The target was an anti-sigma factor antagonist from Geodermatophilaceae.

Target sequence: METVHGRAEGDGFTLVTDEDDDGELVARVSGTLDASHGPQLHQALLGALRQAPTRLVVDLSGVEYFGSAGVTALVWLSQHPEAAGKHVRVVATSRIVTGPLELTGLLQRLDVTGMPAESRPPTDPTGPAVPPSA

Starting binder: PVRRSFDNYDVFAFFERVKGENYIALFFRDKRTGELTPGPYVYRVDSGSDPSDEELRRYYREWRARR

Every structure and outcome described here was predicted by computation, and binding was never measured.

## Candidate 1: F27R

F27R was predicted to be very harmful. On the binder's third strand, F27 had rested against S68, V71 and T72 of a target helix; with arginine there, the binder could not be placed reliably. A flexible, charged side chain was probably a poor replacement for a flat, nonpolar ring on this surface. The starting design remained the incumbent, the best design so far.

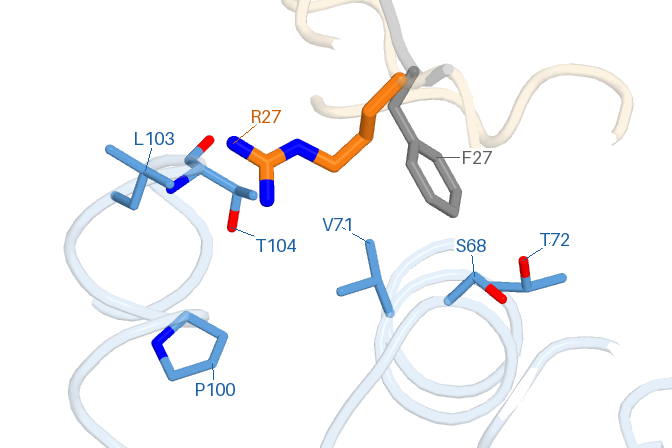
F27R is laid onto the earlier design's pose near target S68, V71 and T72, with the old side chain gray, the new one orange and target residues blue. Only one of the repeated predictions is pictured each time, with dashes for its possible hydrogen bonds; some don't hold up in repeat predictions, and the text doesn't count them.

## Candidate 2: P38I

P38I brought a predicted gain and became the incumbent. Proline, on the fourth strand, had only grazed target T72, V75 and Q79, whereas isoleucine packed against T72 and V75. Nearby, binder Y41 gained contact with target A35, and binder P40 left target T72. Isoleucine offers a branched nonpolar surface and suits a strand better than proline does, and either property may have helped.

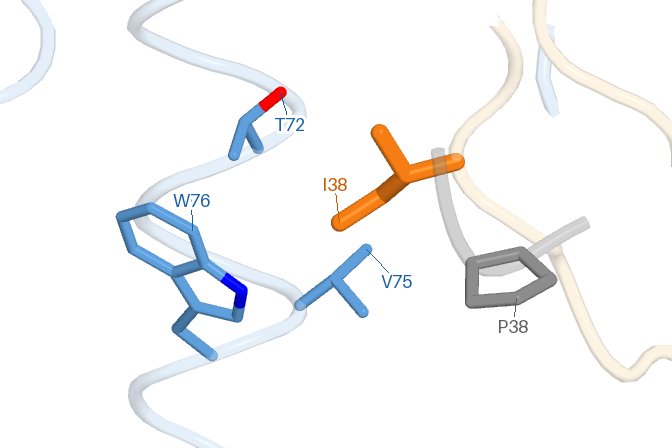
P38I is shown beside target T72, V75 and W76, with the old binder laid onto the new pose.

## Candidate 3: V2Y + F15W + R29H

V2Y + F15W + R29H was expected to hurt badly and was dropped. Binder Y2 came to brush target L103, W15 touched target Y65 as lightly as F15 had, and H29 lost arginine's faint contact with target T104 and G105. Larger changes lay elsewhere: binder R3 stopped packing against target L103, and binder E16 lost its hydrogen bond and packing with target Y65. The damage may therefore have been indirect, and no single substitution could be blamed.

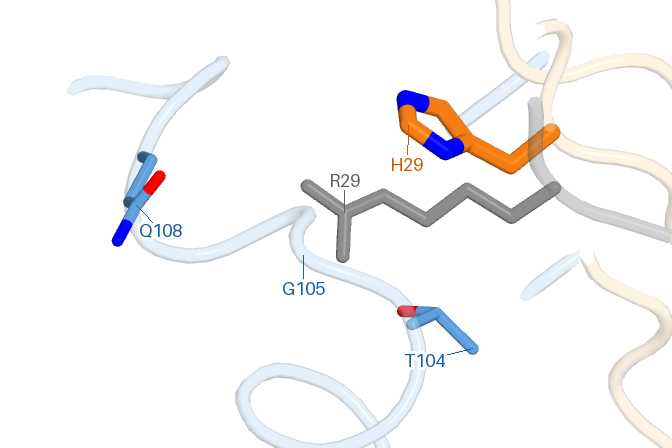
R29H is shown with target T104, G105 and Q108.

## Candidate 4: F12Y

F12Y gave a predicted loss, so phenylalanine stayed. Both rings, projecting from the second strand, lay against target L103 and T104, and tyrosine added a hydrogen bond to the L103 backbone. A hydroxyl must shed water to enter an interface, and the new bond may not have repaid that cost.

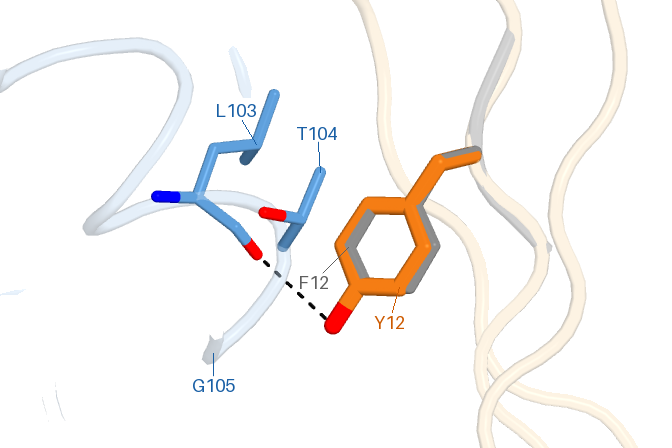
F12Y is shown near target L103, T104 and G105, with the old binder laid onto the new pose.

## Candidate 5: P1M + E21R + Y41Q

P1M + E21R + Y41Q was predicted to be helpful, and all three substitutions entered the incumbent. At the binder's N-terminus, proline had packed only against target L103, while methionine also reached P100 and T104. Binder position 21 had no lasting target contact before or after. Y41 had packed against target A35 and hydrogen-bonded to S68, but Q41 merely skimmed them. Binder R3 also lost its packing with target L103, and binder T33 its backbone hydrogen bond to target R109. Methionine's longer reach was a plausible source of the gain, although this candidate did not isolate it.

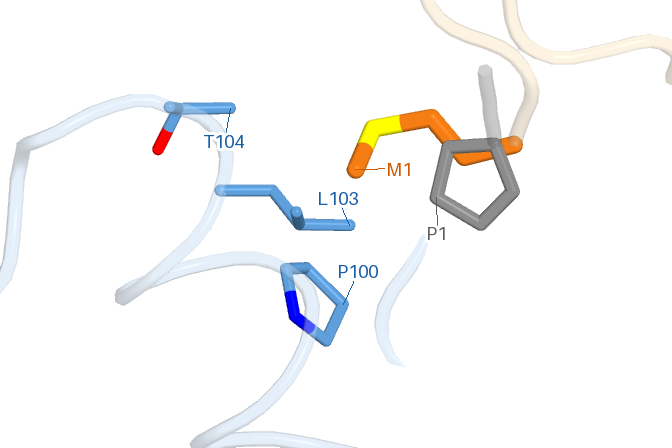
P1M is shown with target P100, L103 and T104.

## Candidate 6: M1I

M1I was expected to hurt and was not kept. Isoleucine retained methionine's packing with target P100 and L103 but lost T104. Since both side chains are nonpolar, the difference suggested that a long, flexible chain fitted here better than a short, branched one.

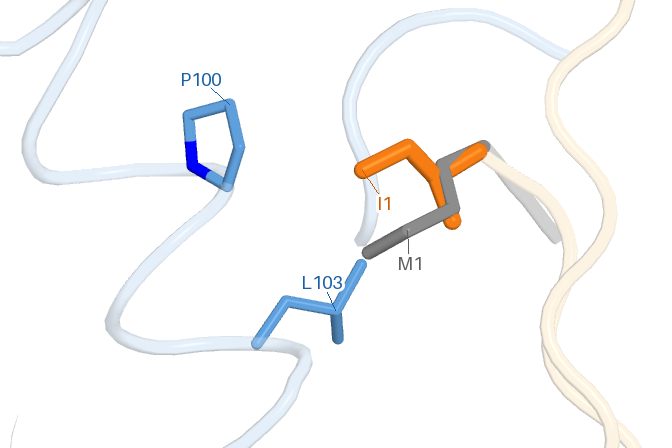
M1I is shown against target P100 and L103, with the old binder laid onto the new pose.

## Candidate 7: F14V + F15W + L36A

A large predicted loss followed F14V + F15W + L36A, and the incumbent stood. Binder F14 had covered target G67, S68 and V71, binder L36 had sat against target V75, T104 and L106, and binder F15 had only grazed target Y65. The candidate had no dependable bound arrangement. Shrinking F14 and L36 probably removed important nonpolar packing, but their effects could not be separated from each other or from that of F15W.

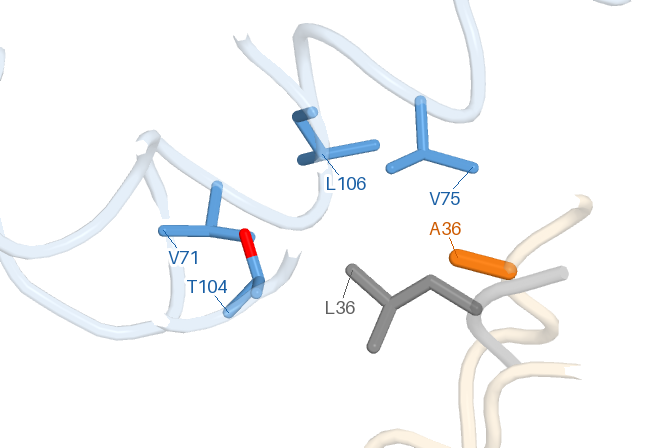
L36A is shown among target V71, V75, T104 and L106.

## Candidate 8: K19D

K19D was predicted to be harmless but no improvement, so lysine stayed. In a binder loop, K19 had made only glancing contact with target D11, and aspartate made no steady contact at all. Binder T33 regained its backbone hydrogen bond to target R109. That the charge could be reversed suggested that lysine contributed little in this design.

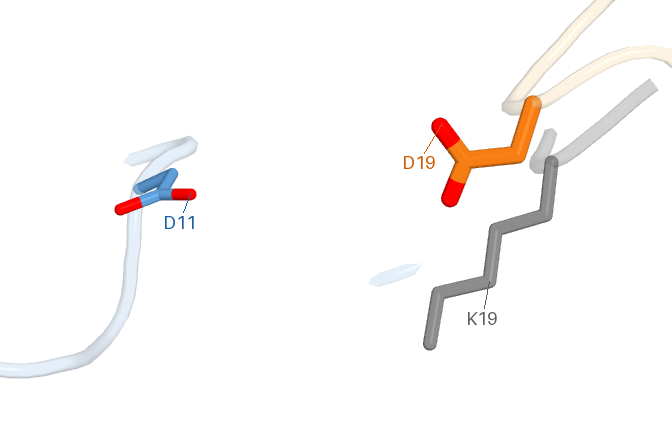
K19D is shown near target D11.

## Candidate 9: I38V

I38V was expected to help and was carried forward. Valine kept isoleucine's packing with target T72 and V75 and, despite being smaller, added W76. Binder T33 gained the backbone hydrogen bond to target R109, while binder E16 lost packing with target S68. Removing one carbon may have let the strand settle more snugly against the helix while preserving a branched, nonpolar side chain.

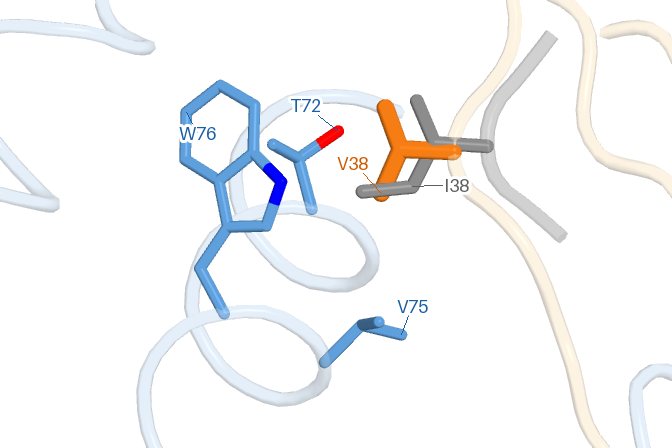
I38V is shown with target T72, V75 and W76.

## Candidate 10: K19N + V38I + Q41Y

K19N + V38I + Q41Y produced a predicted loss and was set aside. N19 lacked the salt bridge that binder K19 now made with target D11, and I38 gave up target W76. Y41 kept glutamine's contact with target A35 and added packing and a hydrogen bond to target S68. Binder V18 shifted from target D34 to A35, which binder Y23 left. The result agreed with the earlier preference for valine at position 38, though the other substitutions may have contributed.

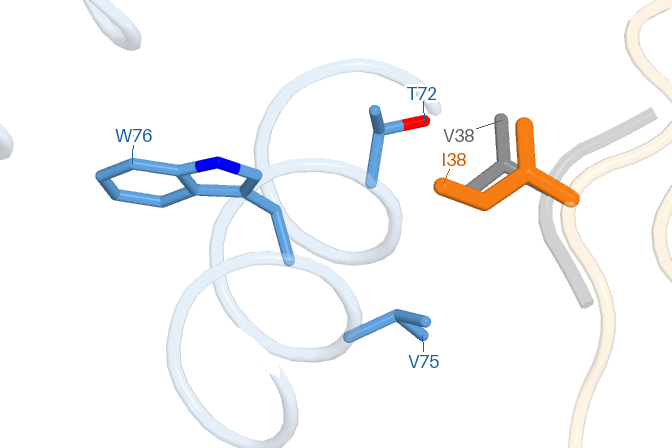
V38I is shown beside target T72, V75 and W76.

## Candidate 11: E16H

E16H was expected to hurt severely and was rejected. From the second strand, E16 had packed against target D34 and Y65 and formed hydrogen bonds to the backbone of A35 and S68 and the side chains of Y65 and S68. With histidine, no trustworthy complex emerged. Its ring probably could not reproduce the way a carboxylate accepts hydrogen bonds from several directions.

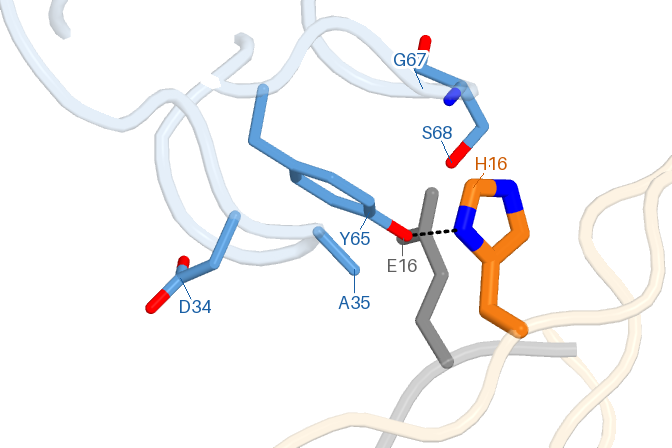
E16H is shown among target D34, A35, Y65, G67 and S68.

## Candidate 12: R3A

R3A was predicted to be neutral, leaving the incumbent unchanged. Arginine, on the first strand, had by now only a marginal contact with target L103, and alanine had none that persisted. The long side chain appeared dispensable.

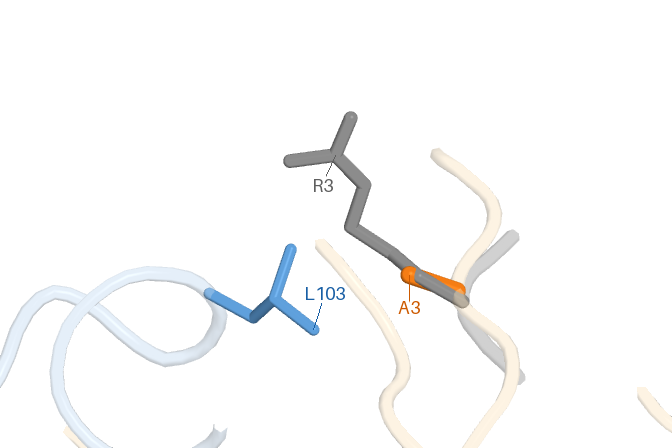
R3A is shown near target L103.

## Candidate 13: E16M

E16M caused a large predicted loss, so glutamate stayed. In place of its hydrogen-bond network with target A35, Y65 and S68, there was no well-defined complex. Methionine has similar reach but no carboxylate. Together with the histidine result, this implied that the site needed glutamate's polar chemistry and that filling the space was insufficient.

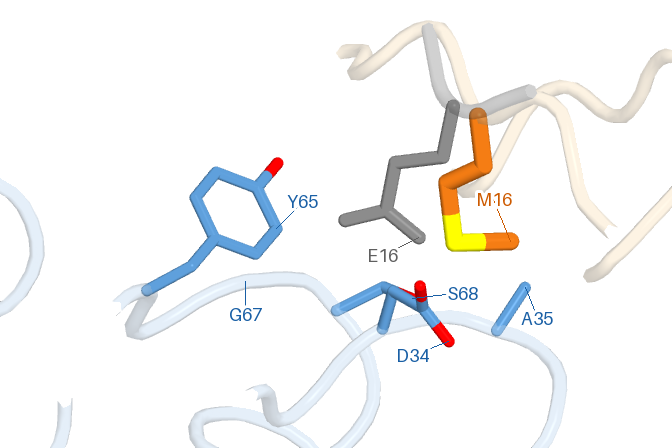
E16M is laid onto the earlier design's pose beside target D34, A35, Y65, G67 and S68.

## Candidate 14: V38N

V38N was predicted to be very harmful and was discarded. Valine's packing with target T72, V75 and W76 gave way to faint contacts with T72, V75 and Q79. Binder K19 also lost its salt bridge to target D11, and binder Y23 its contact with target A35. Asparagine is close to valine in size, so its polarity and weaker preference for strands were the likelier causes.

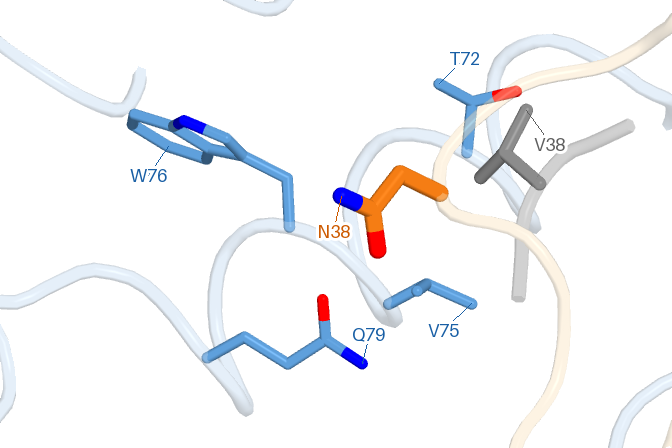
V38N is shown with target T72, V75, W76 and Q79.

## Candidate 15: F27L

F27L led to a predicted loss, and the incumbent held. Leucine packed against target T104 instead of S68, V71 and T72. In addition, binder L36 lost target T104 and binder V38 lost target W76. Unlike arginine, leucine still supported a defined complex, but the broad aromatic ring seemed the best fit of the three.

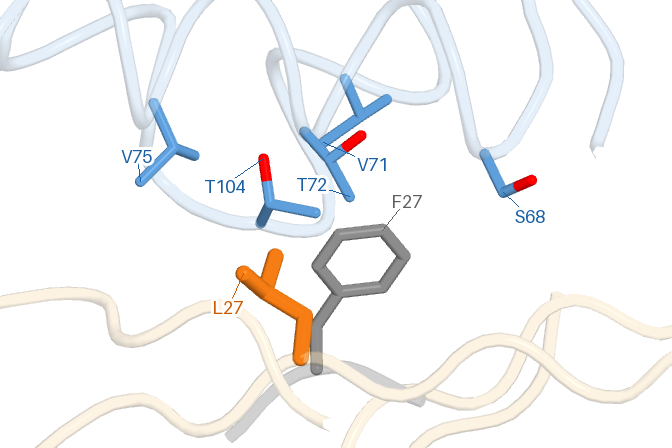
F27L is shown among target S68, V71, T72, V75 and T104.

## Candidate 16: E16Q + V18L + K19F

E16Q + V18L + K19F was expected to hurt greatly and was not adopted. In the incumbent, E16 had held its hydrogen-bond network, V18 had lain against target D34 and S36, and K19 had paired with target D11. The candidate could not be positioned with confidence. Loss of the carboxylate was a reasonable suspect given the other results at position 16, but glutamine was never tested alone.

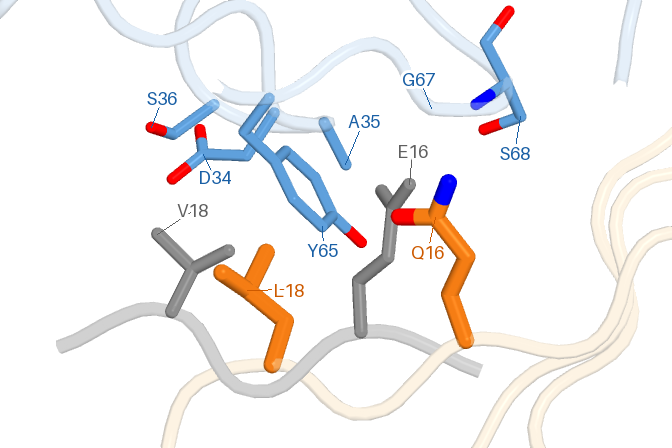
E16Q and V18L are shown with target D34, A35, S36, Y65, G67 and S68.

## Candidate 17: V2T

V2T was predicted to make little difference and was not retained. Neither valine nor the similarly shaped threonine held a steady contact with the target, which probably explained why the added polarity was tolerated.

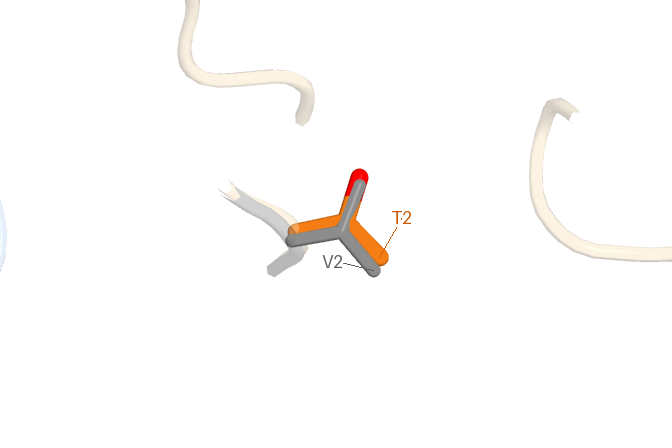
V2T is shown with no target residue close enough to be drawn.

## The final design

Candidate 9 was the best overall. It carried P1M + E21R + P38V + Y41Q relative to the start, represented a large predicted gain and had a confidently modelled interface.

Final binder: MVRRSFDNYDVFAFFERVKGRNYIALFFRDKRTGELTVGPQVYRVDSGSDPSDEELRRYYREWRARR

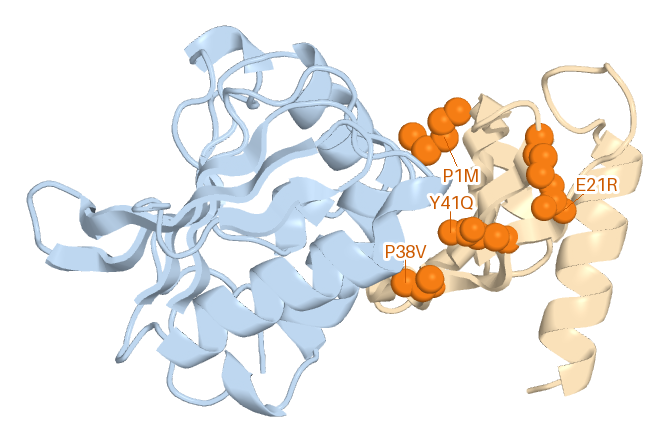
The final complex is shown with the target pale blue, the binder pale orange and side chains that differ from the start as orange spheres.

The predictions favored a binder whose strands presented a polar anchor beside a broad nonpolar surface. The anchor was binder E16, hydrogen-bonded to target A35, Y65 and S68. Against the target helix running from S68 through W76, they favored phenylalanine at binder position 27 and a small, branched, nonpolar residue at 38, with valine ahead of isoleucine and isoleucine ahead of proline. Near target L103 and T104, they preferred phenylalanine to tyrosine at binder position 12 and methionine to isoleucine at position 1. Binder F14 and L36 supplied further packing, and binder R29 bonded to the backbone of target L103 and T104, but these were changed only in combinations, so their individual importance was less certain.

Binder positions 2, 3 and 19 tolerated the single substitutions tried. What the predictions argued against was replacing the carboxylate at 16, trimming the large nonpolar side chains at the interface, or introducing polar groups at 12, 27 or 38, even where a new hydrogen bond formed.